The binder covers a target surface made mostly of loops, with a helix and a strand at its margins, where aromatic and aliphatic side chains lie among charged groups and exposed backbone. The target is a DUF1877 family protein from Pseudomonadota, possibly one domain of it, and the binder is a helical miniprotein of 64 residues.

Target sequence: MINFNLQSYDENMYGLVFEFATPPFKDNVWNMTSKYLTEGAFCFIEGIIYNNVPKYQNFGHWGKTEIDKEQWSLIKSALLILKSKVDHAKNLRELKPDLFDFKFISDDYLQEMAKKFSKSQPPFSQMISDFITWADENIQKYGSIYILGI

Starting binder sequence: SVEEEVRELVEEFRAGADLEDVLEELADVFDRVEDDYDDMRAAMLELKKDPELKAAFVDFMEAR

Predicted complex (target, then binder):
Amino acid sequence: MINFNLQSYDENMYGLVFEFATPPFKDNVWNMTSKYLTEGAFCFIEGIIYNNVPKYQNFGHWGKTEIDKEQWSLIKSALLILKSKVDHAKNLRELKPDLFDFKFISDDYLQEMAKKFSKSQPPFSQMISDFITWADENIQKYGSIYILGI
Amino acid sequence: SVEEEVRELVEEFRAGADLEDVLEELADVFDRVEDDYDDMRAAMLELKKDPELKAAFVDFMEAR
Repeated sequence: MINFNLQSYDENMYGLVFEFATPPFKDNVWNMTSKYLTEGAFCFIEGIIYNNVPKYQNFGHWGKTEIDKEQWSLIKSALLILKSKVDHAKNLRELKPDLFDFKFISDDYLQEMAKKFSKSQPPFSQMISDFITWADENIQKYGSIYILGI
Repeated sequence: SVEEEVRELVEEFRAGADLEDVLEELADVFDRVEDDYDDMRAAMLELKKDPELKAAFVDFMEAR
């Protein structure tokens, strides 16, 4: 099953991850506020970021993208709508318009989510809430956040 | 394969090839496969074996 946990830095971290950091961000160095998601988890919300952040569309999946307060407001609104749809969906197909046309979701992750949808639904919904909580707090405190691609 | 092309470019860089020339060739590789996530992901994993070159490449692509 996909690991949806929004996690603090762990020196035993394994695999490809998307990292979320706060300013000041220098030399891609983790700090005490940094979080990450696995590739398999982030891909289910990445499309919302991609669609609302022009700089992310450039090379953000692989690079570094700063998200300011205005961009975050748009992302948060879309994430709350997605969370509501996730909470009421009976299967992954009910989420198709929100997920299936995004180019950075592999078929393997879609199949795994579909196979275990009822067990994945609560942690997927919780991931959205945890990401919003982290980003709200840190944008309020620092003015922006960074997303570091794989 | 795309992995082999990237590996060869990383080796050329380590052998003293000009950074900008290497970055331009890497950009051509990635542009060629931009609609194939599996190929792009595999290329990026190979490039990440040289973290400094990967960072330079990301900066190069973001500046285009």

All structures and changes in binding here are computed, not measured. Each candidate is made from, and compared with, the parent sequence, the best design so far. Residues belong to the binder unless marked as the target's.

## Candidate 1

The edit E to Q at position 62, in helix 4, is expected to enhance affinity. Like the glutamate, the glutamine packs on target F59 and hydrogen bonds to target N58 and the backbone of target K64. It adds a bond to the target N58 backbone and packing on target G63. An amide can donate hydrogen bonds as well as accept them, which probably suits this exposed backbone. Q62 joins the parent sequence.

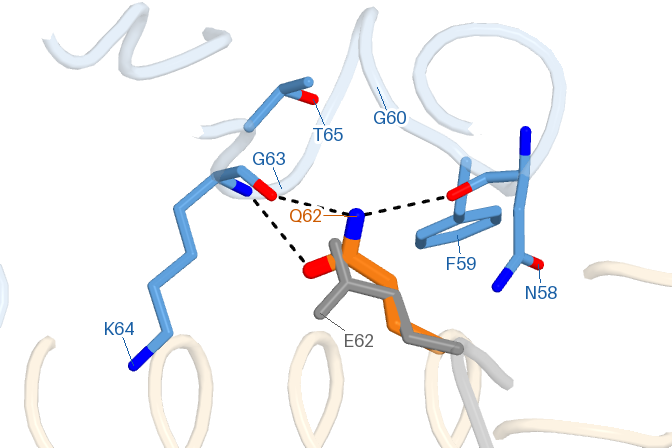
E to Q at position 62 near target N58, F59, G63 and K64, with the old side chain gray, the new one orange and target residues blue. Throughout, dashed lines are the polar contacts of just the one model drawn; the discussion ignores those that don't recur across predictions.

## Candidate 2

Helix 3 takes R to W at position 41, M to V at 44 and K to F at 48. Predicted binding is much weaker. W41 still touches target L16 but cannot replace the salt bridge to target E39, and the shorter V44 keeps target W62 while losing target F59. F48 keeps the lysine's contacts, but Y37 loses target H61 and W62. Any of these losses may contribute.

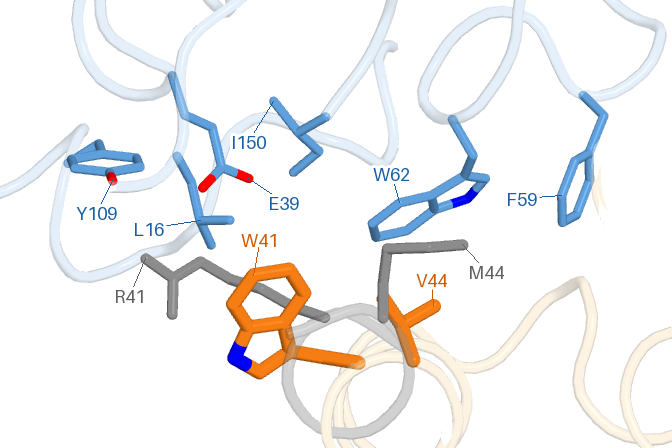
R to W at 41 and M to V at 44, with target L16, E39, F59 and W62.

## Candidate 3

With F to I at position 57, M to Y at 61 and Q to D at 62, all in helix 4, predicted affinity falls sharply. Y61 stays on target F59, but I57 leaves it. D62 trades all the glutamine's contacts for one backbone hydrogen bond to target K55, perhaps because aspartate is shorter and its side chain cannot donate.

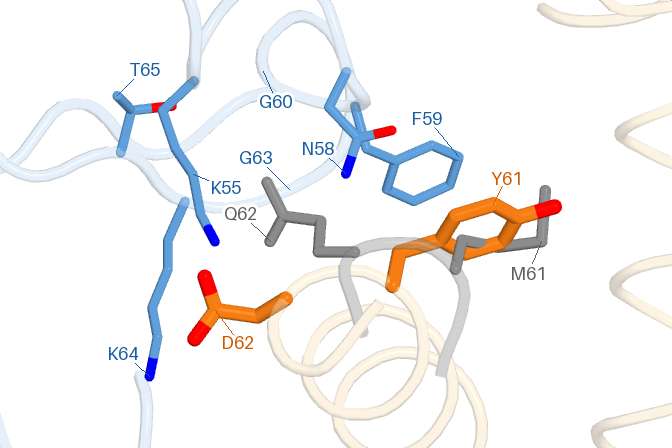
Q to D at 62 and M to Y at 61, with target K55, N58, F59 and K64.

## Candidate 4

The edits Y to Q at position 37, K to R at 48, V to I at 58 and D to N at 59 leave predicted affinity about the same. Q37 gives up the tyrosine's hydrogen bonds to target E39 and H61 and rests on target K103 and F104. R48 loses target I150, N59 loses a salt bridge to target K64, and I58 gains target W62. Gains may offset losses, or the lost bonds may matter little. The parent sequence stays.

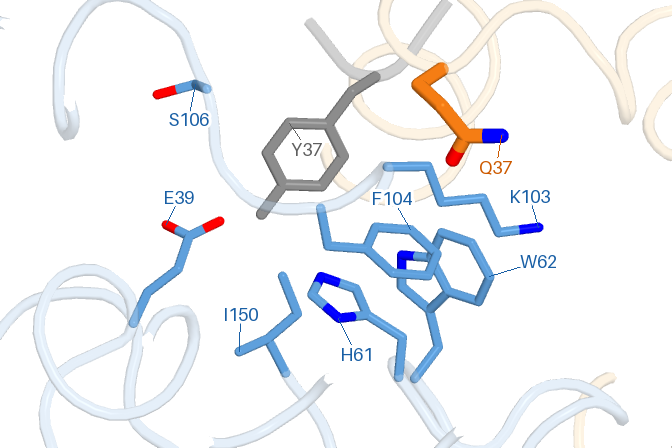
Y to Q at 37, with target E39, H61, K103 and F104.

## Candidate 5

Together, F to Y at position 30, Y to H at 37, D to A at 39 and F to Y at 57 are predicted to stabilize the complex. Y30 brings helix 2 onto target F59, where the phenylalanine had no steady contact, and Y57 remains on that ring. H37 leaves target E39, H61 and W62, packing on target K103 and F104, while A39 stays off the interface. K48 gains a hydrogen bond to the target G15 backbone. No single edit can take the credit, and all four are carried forward.

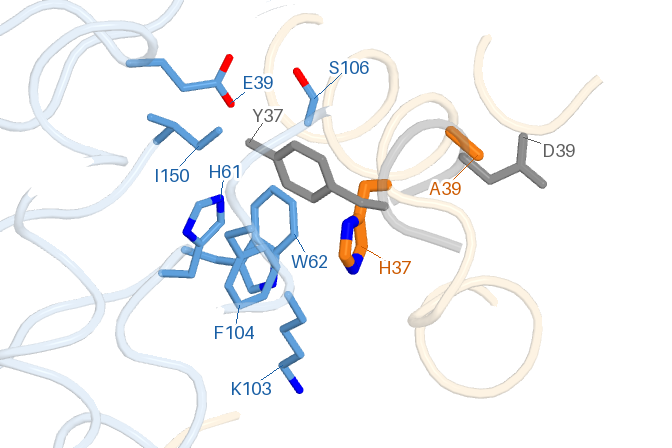
Y to H at 37 and D to A at 39, with target E39, H61, K103 and F104.

## Candidate 6

Changing L to A at position 45, D to E at 59 and Q to R at 62 is expected to reduce affinity greatly. A45 no longer reaches target L16, and E59 has no steady partner. R62 keeps the glutamine's hydrogen bonds and adds one to target T65, but brings positive charge near target K55. Repulsion and lost packing could outweigh the extra bond.

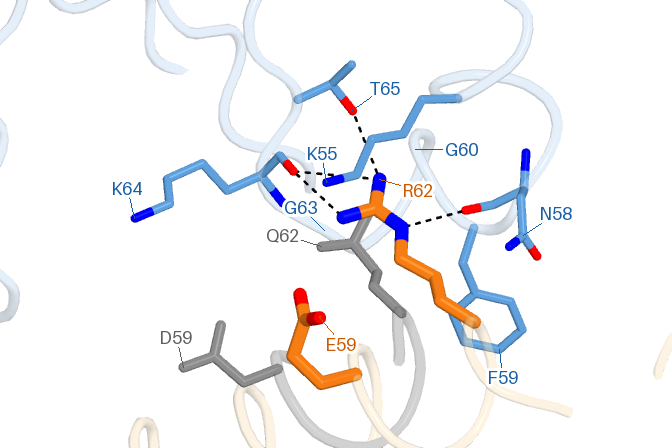
Q to R at 62 and D to E at 59, with target K55, N58, K64 and T65.

## Candidate 7

Predicted binding is weaker with V to A at position 2, D to P at 28 and L to Y at 45. Y45 packs on target L16 as leucine did, and the other two positions have no steady target contact. Proline may disturb helix 2, which would fit Y30 slipping off target F59.

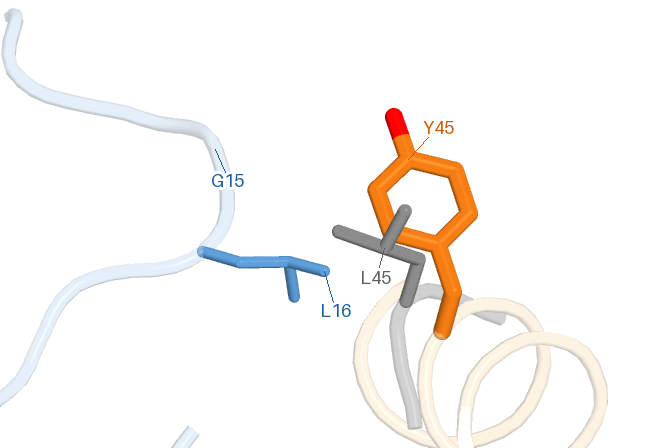
L to Y at 45, with target G15 and L16.

## Candidate 8

The edits Y to F at position 30, M to Q at 44, K to F at 54 and Q to A at 62 are predicted to destabilize the complex severely. No reliable binding arrangement emerges, so the new contacts are unknown. The edits remove side chains that packed on target F59, W62 and I150 and hydrogen bonded to the target backbone.

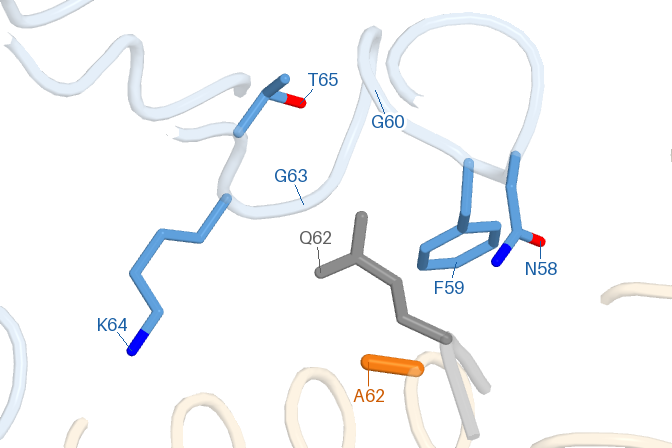
Q to A at 62, laid onto the earlier design's pose, with target N58, F59 and K64.

## Candidate 9

After Y to K at position 30, V to A at 58 and M to R at 61, predicted affinity drops steeply. The binder's placement is again uncertain. Y30 and M61 packed on target F59, and V58 on target G63. Two positive charges may be poor company for that nonpolar ring.

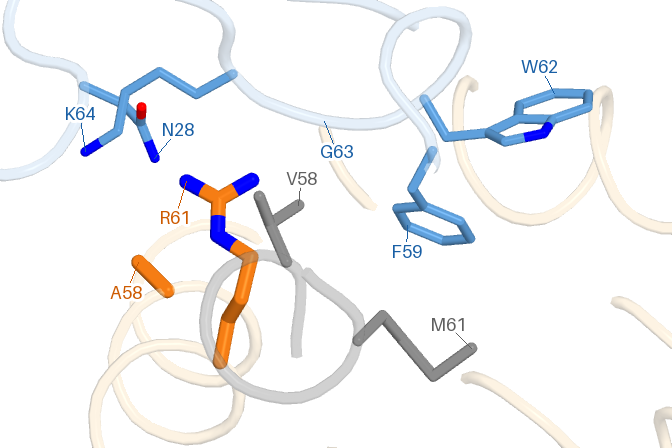
M to R at 61 and V to A at 58, laid onto the earlier design's pose, with target F59, W62 and G63.

## Candidate 10

Here R to H at position 41, D to E at 59 and M to F at 61 make predicted binding far weaker. H41 hydrogen bonds to target E39, but the salt bridge and packing on target L16 are gone, plausibly because histidine is shorter and mostly neutral. E59 makes no steady contact. F61 stays on target F59, while Y30 leaves it.

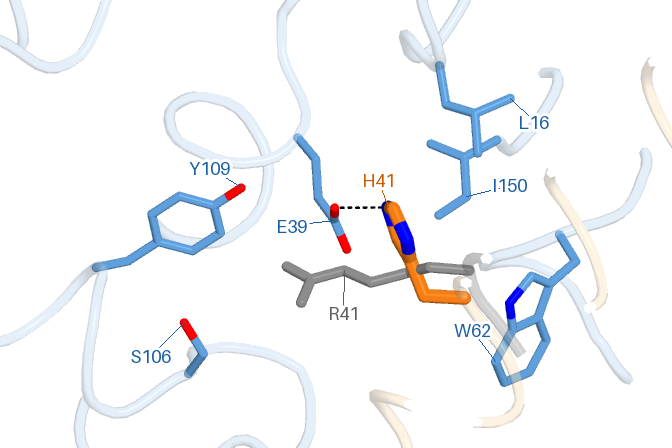
R to H at 41, with target L16 and E39.

## Candidate 11

The combination of M to L at position 44, L to Q at 45, A to L at 55 and M to K at 61 is expected to reduce affinity substantially. Branched L44 keeps target W62 but loses target I150. Q45 and K61 put polar side chains against target L16 and F59, probably an unfavorable exchange. L55 adds packing on target D27, N28 and V29, which evidently does not compensate.

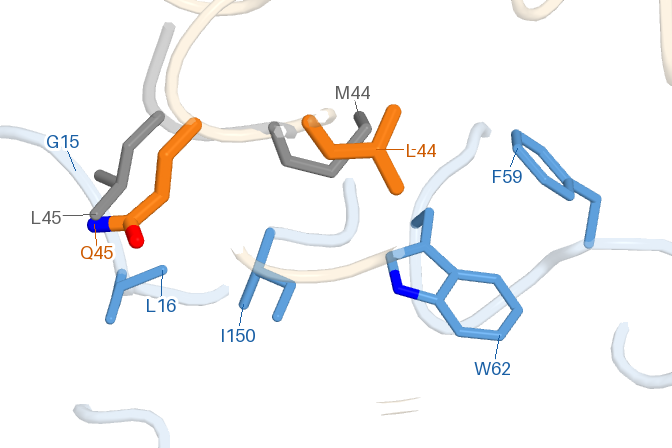
M to L at 44 and L to Q at 45, with target L16, W62 and I150.

## Candidate 12

Predicted affinity falls with Y to L at position 30, R to E at 41, V to A at 58 and M to A at 61. E41 replaces the salt bridge with a like charge beside target E39. L30 loses target F59, A58 only grazes the surface, and A61 still touches target F59. The contacts do not explain why this charge reversal fares less badly than the candidate with H41.

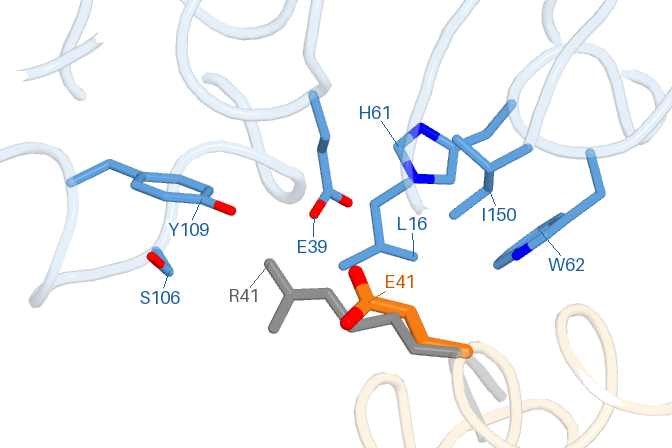
R to E at 41, with target L16, E39 and I150.

## Candidate 13

With A to V at position 43, E to Q at 46 and F to A at 60, predicted binding is stronger. None of these positions in helices 3 and 4 steadily touches the target, before or after, so contacts do not explain the gain. An effect on the binder's own packing or charge is possible. All three edits enter the parent sequence.

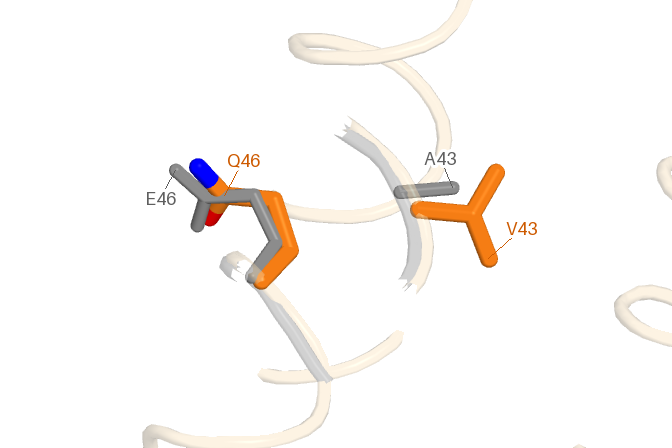
A to V at 43 and E to Q at 46, with no target residue close enough to draw.

## Candidate 14

The edits M to D at position 44, K to R at 54 and V to I at 58 are predicted to destabilize the complex greatly. The binder finds no well-defined position. R54 and I58 are conservative replacements, so the likeliest culprit is aspartate's charge where methionine lay against target W62 and I150.

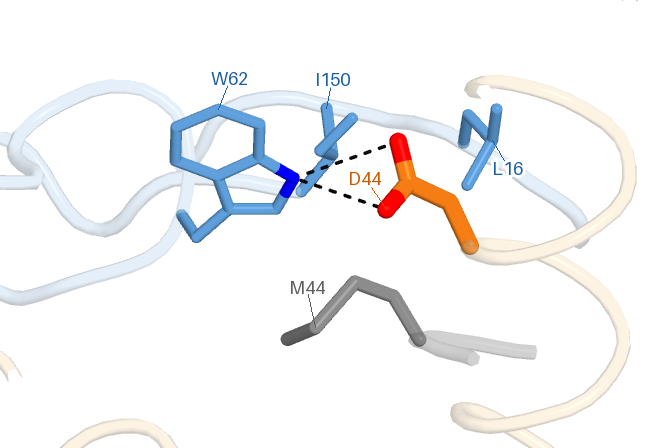
M to D at 44, with target L16, W62 and I150.

## Candidate 15

Changing Y to F at position 30, E to P at 34, M to I at 44 and Y to F at 57 makes predicted binding much weaker. F30 loses target F59 and W62, although F57 keeps target F59. P34, in a loop, loses a faint touch on target W62. I44, like leucine, holds target W62 but misses target I150, suggesting that methionine's flexible reach matters.

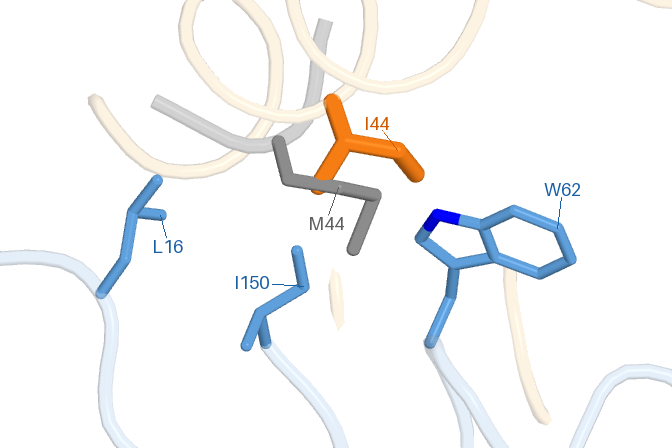
M to I at 44, with target L16, W62 and I150.

## Candidate 16

The edit Q to N at position 62 is expected to reduce affinity. Asparagine keeps only the hydrogen bond to the target K64 backbone, losing target N58, F59 and G63. The amide is the same but the side chain is one carbon shorter, so reach appears to matter alongside chemistry.

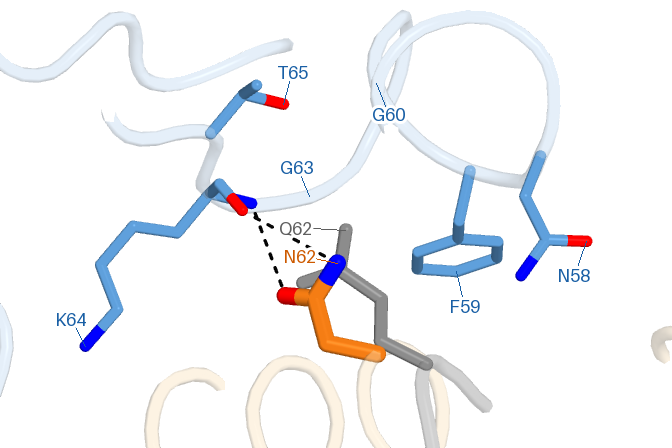
Q to N at 62, with target N58, F59, G63 and K64.

## What the target wants

The best design is candidate 13, which also carries the edits of candidates 1 and 5. Its interface is modelled with confidence, and its predicted binding is far stronger than the starting binder's.

Final binder sequence: SVEEEVRELVEEFRAGADLEDVLEELADVYDRVEDDHDAMRAVMLQLKKDPELKAAYVDAMQAR

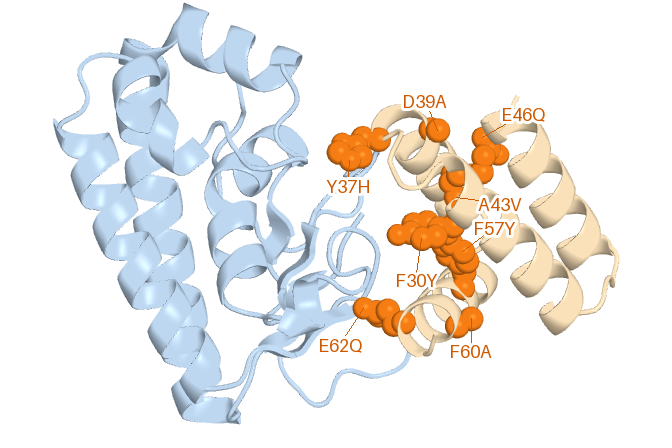
The final complex, with the target pale blue, the binder pale orange and side chains that differ from the start as orange spheres.

The predictions favor aromatic and nonpolar packing around target F59 and W62, supplied by Y30, M40, M44, Y57 and M61, with V58 on target G63 and L45 on target L16. Position 44 seems to need a long, unbranched, nonpolar side chain. Around this core, the predictions favor R41 paired with target E39, and H37, K48 and K54 hydrogen bonding to the backbone of target K103, G15 and I150, respectively.

Glutamine at 62 has the clearest support, since single edits place it above both glutamate and asparagine. The other preferences come from combined edits and are less certain. The predictions argue against shortening position 62, placing positive charge near target K55, removing the arginine at 41, and putting polar or charged side chains on the nonpolar patch.